The target is an ImmA/IrrE family metallo-endopeptidase from Lacticaseibacillus.

Target sequence: MENDDYLTRIINYGLDHGVGVQTTSELSPYTPCGSNPATHMIVINHNWHIHRQIPYQAAHEIAHVLHEDPGVVYFHIPTAKRGIEAEANRSAIDILAPMYFDEVEPEDANIDEFLDAFAIPSYMYDVTYNAVRKFYENC

Starting minibinder: EEKFTLEQAKDYLKIFFLLFGDNPNSKKESKESIELAEKLLSVLLKTAKSEKEFKDIFNPLSKNSKKSWKEFLKKNEKKFSESFLERFLKALQ

Predicted structure:
């Protein structure tokens, strides 16, 4: 599945959950995606310089909306390991991993390959491993 | 203020305004949202060079969003120079 196909599925996931999505290509390639849970909106910067990471950023911002987190939030690449951002990271993995591993047999599942495919920081390995294990247990 | 460059503040404010569109599920603006807006506007006030830069940032705002921003600026008027307040309020018309 191509990276743009994942972004489309993430956007549809957001729309199916009442999250409004706006995309733009007019921002700096270093300006992250953002969300406002109070308005149920996210903004996706299609010009982000690490294109393969955009589905992960989008899922992360959708998570902020679904969690009803306070304030306006912009995605941070070095993400905190605790609190609101950690929970958004975890939920982003819970959204994205099933889409990636749906056609992958458990014995072929590769956590590092998944993390690299979406430029997800390596410190997310343990969270991702647990999410993928749960995914396969529920199949 | 010091954590954002001018270009970051412009982009982050553009995102901020897009996030306040006419979404029927919109709720009352949070304290955290207002505080972030104050920080971003303060960067813009220190570094923006033209009235066009101010107006281009605010053009997509809804009527209700413009009202909220006007109230925010008036409440915090002592934090800003009188000339910048006048330019911001004019841009929000």

All structures and effects on binding described here are computational predictions, not measurements.

## Candidate 1: F84Q

F84Q, in the binder's fifth helix, is expected to hurt. The phenylalanine has no stable contact with the target, yet with glutamine the binder cannot be placed confidently. The contacts offer no explanation, and the starting design remains the parent sequence.

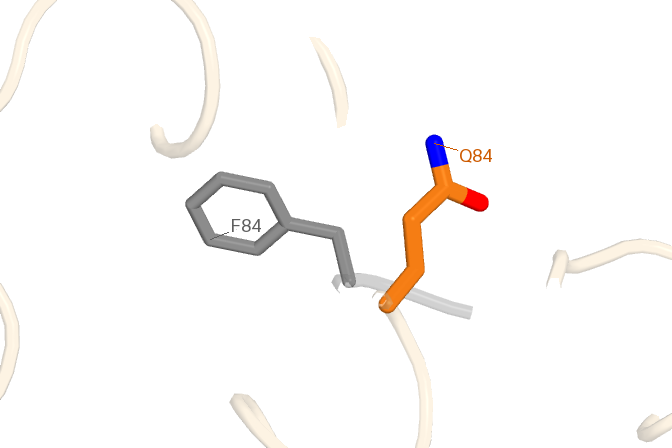
F84Q, with no target residue near enough to draw; close-ups show old side chains in gray, new ones in orange and target residues in blue. Dashes in these pictures mark polar contacts in a single prediction; a bond that most other predictions lack is treated as absent in the text.

## Candidate 2: I15V and L36H

With I15V and L36H, predicted affinity is about level. In helix 1, the shorter valine keeps target L27 and V43 but loses Y74. In helix 2, histidine lies against target V72 and Y74 as leucine did, adding a hydrogen bond to Y74. Elsewhere, binder L19 gains a backbone hydrogen bond and Y12 loses one. Gains and losses may cancel, and neither substitution is kept.

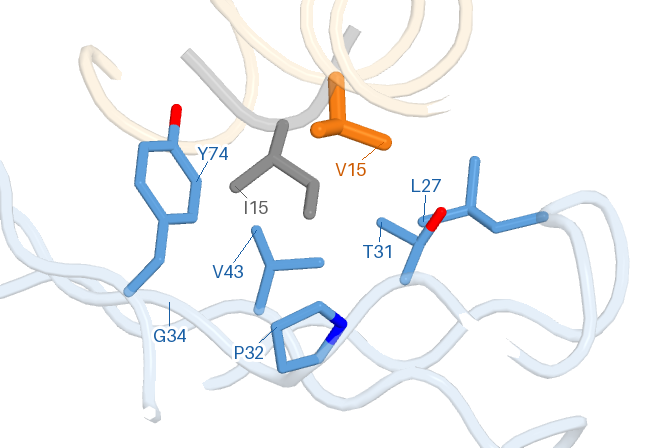
I15V amid target L27, V43 and Y74.

## Candidate 3: L18M and F84Q

The modelled interface improves with L18M and F84Q. Leucine 18, in helix 1, touches only target V43, whereas the longer, flexible methionine also reaches Q22 and T24 on a target strand. Q84 makes no lasting contact. Since F84Q alone was unfavorable, the gain probably comes from methionine's wider reach. Both enter the parent sequence.

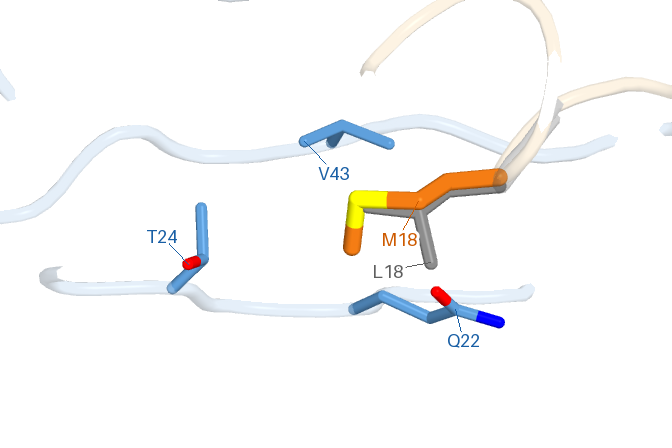
L18M beside target Q22, T24 and V43.

## Candidate 4: I15V

On its own, I15V leaves predicted affinity essentially unchanged. This time valine holds target V43 and Y74 and gives up L27. Isoleucine's extra carbon seems dispensable, but the parent sequence retains it.

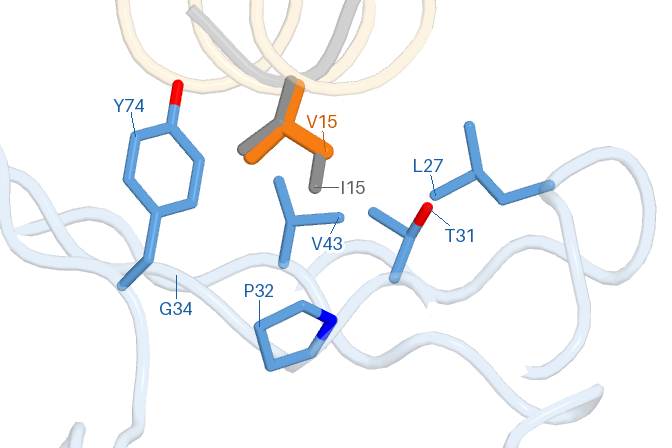
I15V with target L27, T31, V43 and Y74.

## Candidate 5: S26F and F88V

The pair S26F and F88V is superior by the score. Binder S26, in the loop after helix 1, rests against target T39, a contact phenylalanine does not maintain. Position 88, in helix 5, has no persistent contact either way. The contacts do not account for the gain, and both substitutions carry forward.

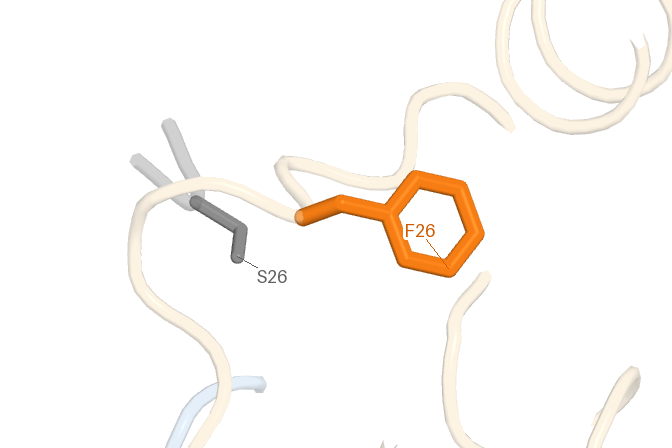
S26F, with the old binder overlaid on the new pose and no target residue within drawing range.

## Candidate 6: F16I

F16I is expected to help. This helix 1 position loses its packing against target V72, but binder L19 gains a backbone hydrogen bond to target N36. Removing the bulky ring may let the helix settle more favorably. I16 joins the parent sequence.

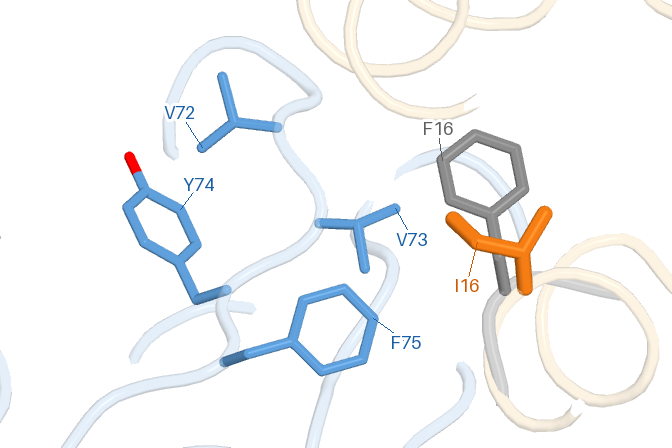
F16I near target V72, V73, Y74 and F75.

## Candidate 7: L19F and S33T

Predicted affinity falls sharply with L19F and S33T. Binder L19 nestles against target G34, S35, N36, M41, I42 and V43, its backbone hydrogen-bonded to N36 and T39. Phenylalanine keeps the packing and adds V72, but loses both bonds. In helix 2, threonine presses on target V72, which serine only grazed. The larger ring may push the backbone out of place, though T33 could share the blame. Both are dropped.

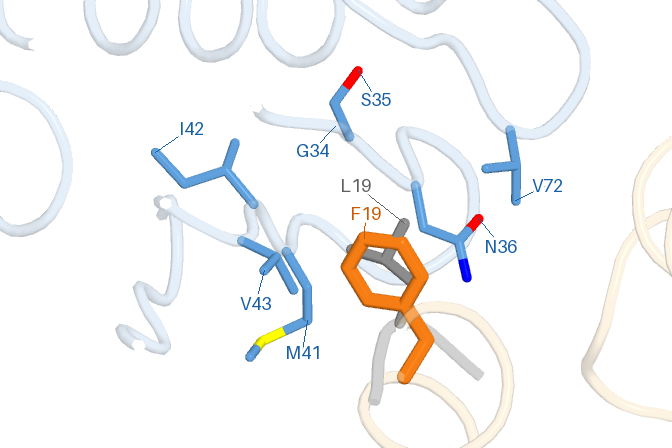
L19F against target G34–N36, M41–V43 and V72.

## Candidate 8: I16H and E29I

Combining I16H with E29I makes the modelled interface deteriorate badly. Histidine brushes target V73 and Y74, where isoleucine had no regular contact. Binder E29, in the loop, hydrogen-bonds to target N36; isoleucine's side chain cannot, and merely skims A38. A new salt bridge from binder K14 to target E26 does not compensate. The lost bond is a plausible cause, as is a ring returning to position 16. Neither change stays.

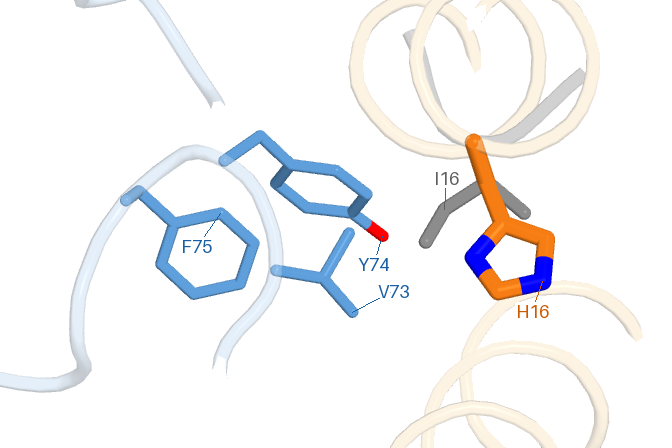
I16H alongside target V73, Y74 and F75.

## Candidate 9: Y12Q and I16F

Y12Q with I16F is far inferior by the score, and is discarded. Binder Y12, in helix 1, lies on target T31 and P32, while I16 has no consistent partner; the candidate has no reliable placement. Earlier designs docked with F16, so suspicion falls mainly on losing the tyrosine, whose flat ring suits packing against proline.

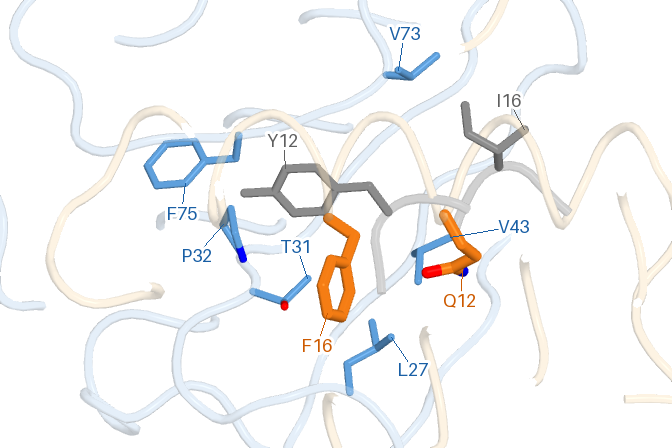
Y12Q and I16F with target T31, P32, V73 and F75.

## Candidate 10: D11I

D11I is expected to hurt severely. This helix 1 aspartate sits against target L27 and T31, hydrogen-bonding to T31 and the backbone of S28. Isoleucine's side chain can form neither bond, and the binding position becomes uncertain. The aspartate probably anchors the helix to this target loop, and it stays.

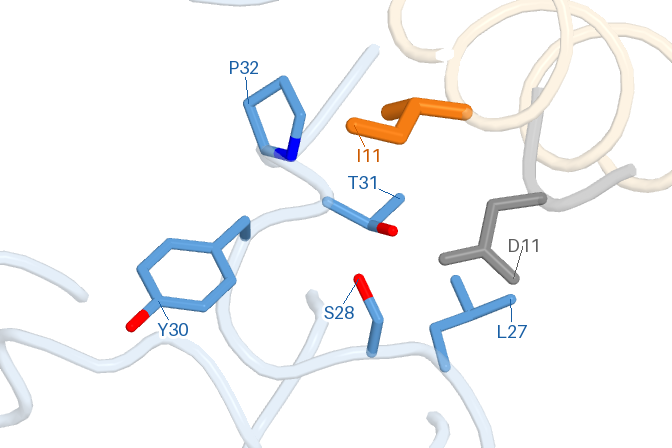
D11I beside target L27, S28, T31 and P32.

## Candidate 11: K28I and E29R

With the loop substitutions K28I and E29R, predicted affinity falls steeply. Binder K28 lightly touches target A38 and E29 bonds to target N36, but the new loop yields no trustworthy docking. Both replacements of E29 accompany large losses, suggesting its carboxylate matters, although neither was tested alone. The parent sequence stands.

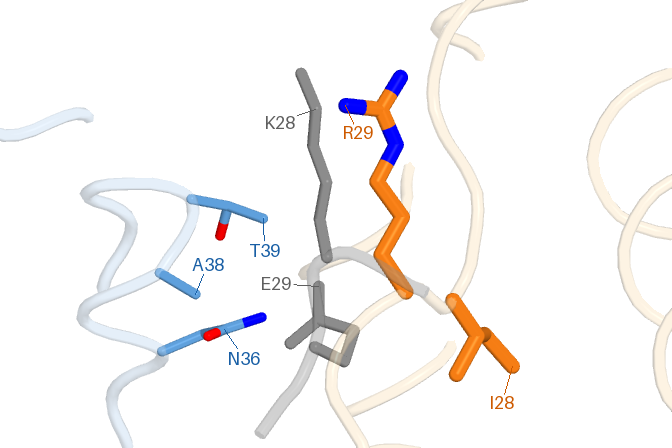
K28I and E29R near target N36, A38 and T39.

## Candidate 12: E32A and L36F

The modelled interface deteriorates greatly with E32A and L36F, both in helix 2. Alanine loses glutamate's faint contact with target P70, neither leucine nor phenylalanine at 36 engages the target steadily here, and binder S33 gains packing on target V72. These small shifts do not explain the loss. The pair is set aside.

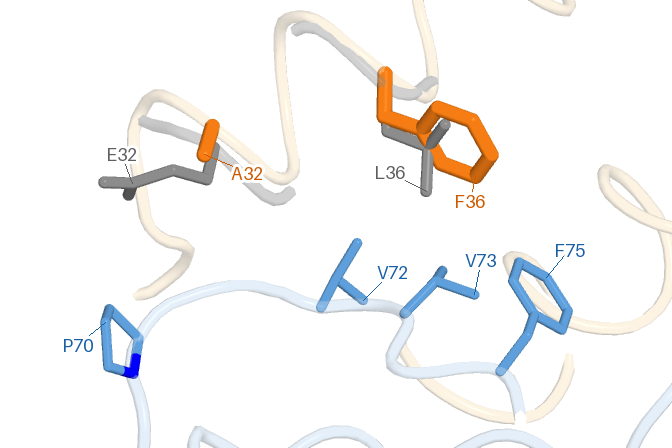
E32A and L36F with target P70, V72, V73 and F75.

## Candidate 13: M18F and F20P

Together, M18F and F20P are expected to hurt a great deal. Binder M18 covers target Q22, T24 and V43, with a backbone hydrogen bond to Q22, while F20 just grazes target N36 and T39. Afterwards, no dependable pose emerges. Proline could distort helix 1 right beside L19, or a rigid ring may not fit where methionine does. Neither is retained.

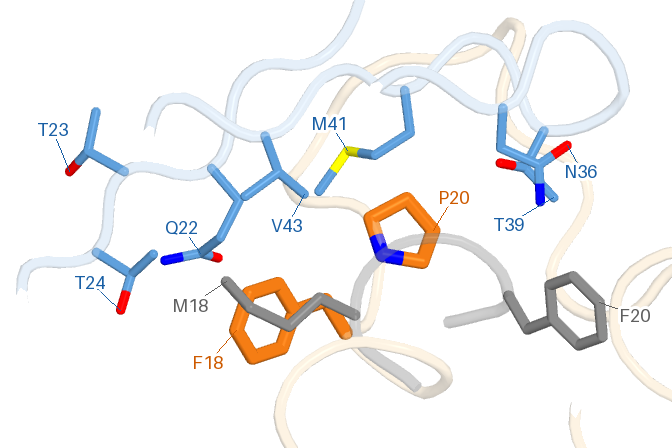
M18F and F20P among target Q22, T24, N36, T39 and V43.

## Candidate 14: I15V and D22N

Predicted affinity rises with I15V and D22N. Valine keeps target V43 and trades L27 for Y74. Binder position 22, in the loop, loses a negative charge but has no sustained contact in either form. I15V was neutral earlier, which hints at D22N, perhaps through less repulsion from this acidic target; the background has changed, however. Both pass into the parent sequence.

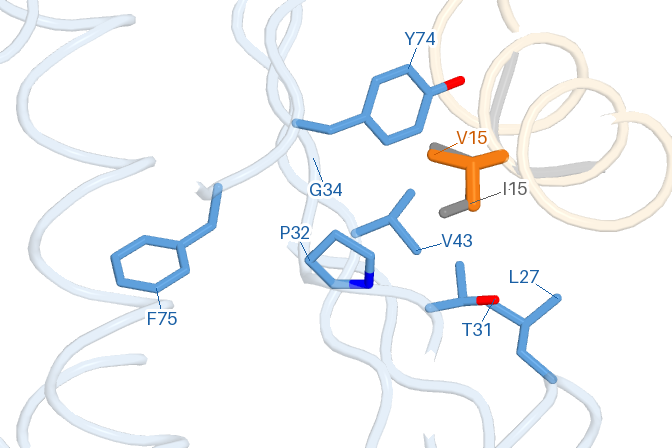
I15V with target L27, V43, Y74 and F75.

## Candidate 15: N64D and E82L

N64D in helix 4 with E82L in helix 5 is inferior by the score. Neither position holds a target contact before or after, though binder L36 loses its packing on target V72. Any effect is presumably indirect, and both are left out.

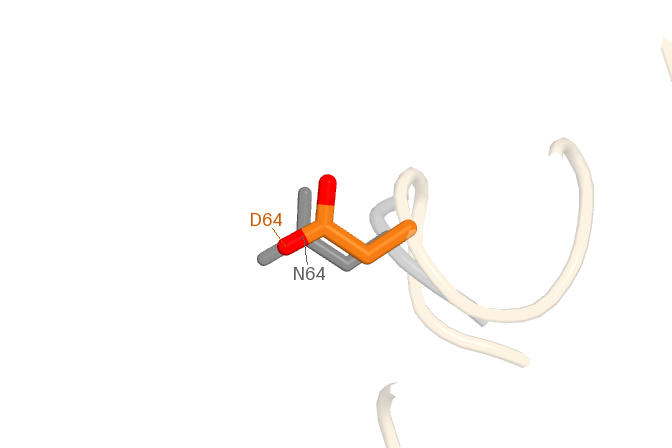
N64D, with no target residue close enough to appear.

## Candidate 16: I34Q and L45I

I34Q and L45I leave the modelled interface about as good as before. Both lie in helix 2 and form no stable target contacts, old or new. Binder Y12 picks up target I77 without evident benefit, and the parent sequence is unchanged.

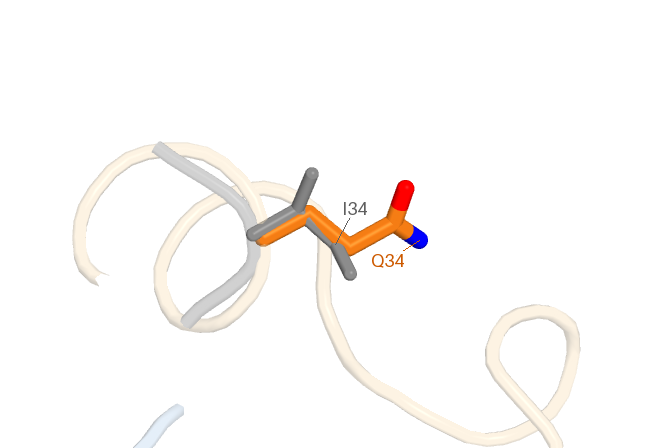
I34Q, with no target residue nearby to show.

## The resulting design

Candidate 14 is the best overall, carrying I15V, F16I, L18M, D22N, S26F, F84Q and F88V. Its interface is confidently modelled and is far superior to the start by the score.

Final sequence: EEKFTLEQAKDYLKVIFMLFGNNPNFKKESKESIELAEKLLSVLLKTAKSEKEFKDIFNPLSKNSKKSWKEFLKKNEKKFSESQLERVLKALQ

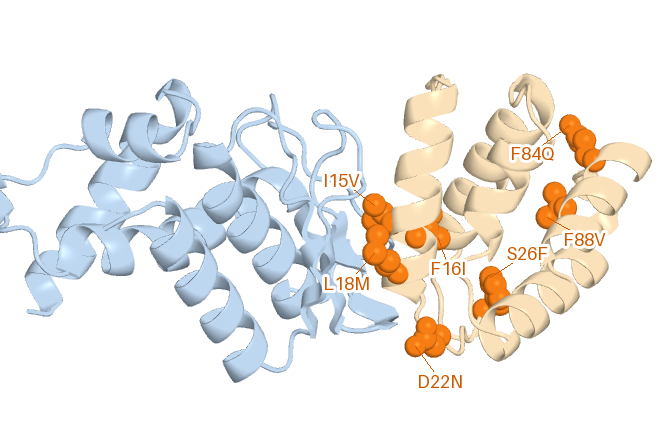
The final complex, with the target pale blue, the binder pale orange and side chains that differ from the start as orange spheres.

## What the target wants

The predictions favor an interface carried by binder helix 1. Position 11 calls for a short hydrogen-bond acceptor, aspartate, facing target S28 and T31, and position 12 apparently for an aromatic ring against target T31, P32 and Y74. Valine or isoleucine serves at 15, and isoleucine is preferred to phenylalanine at 16. Flexible methionine at 18 spans target Q22, T24 and V43, while leucine at 19 fits the central patch with its backbone bonded to target N36 and T39.

The following loop and helix 2 add support. Binder E29 bonds to target N36; binder K28, S30 and S33 bond to the target backbone at A38, G71 and V72, respectively; and binder L36 lies against target V72 and Y74.

The clearest thing to avoid is a hydrophobic replacement for D11. Replacing Y12 or E29, putting phenylalanine at 18, 19 or 36, and introducing proline at 20 also look risky, though each was tested only alongside another substitution. Throughout, the predictions seem to favor well-fitted side chains and preserved hydrogen bonds over added bulk.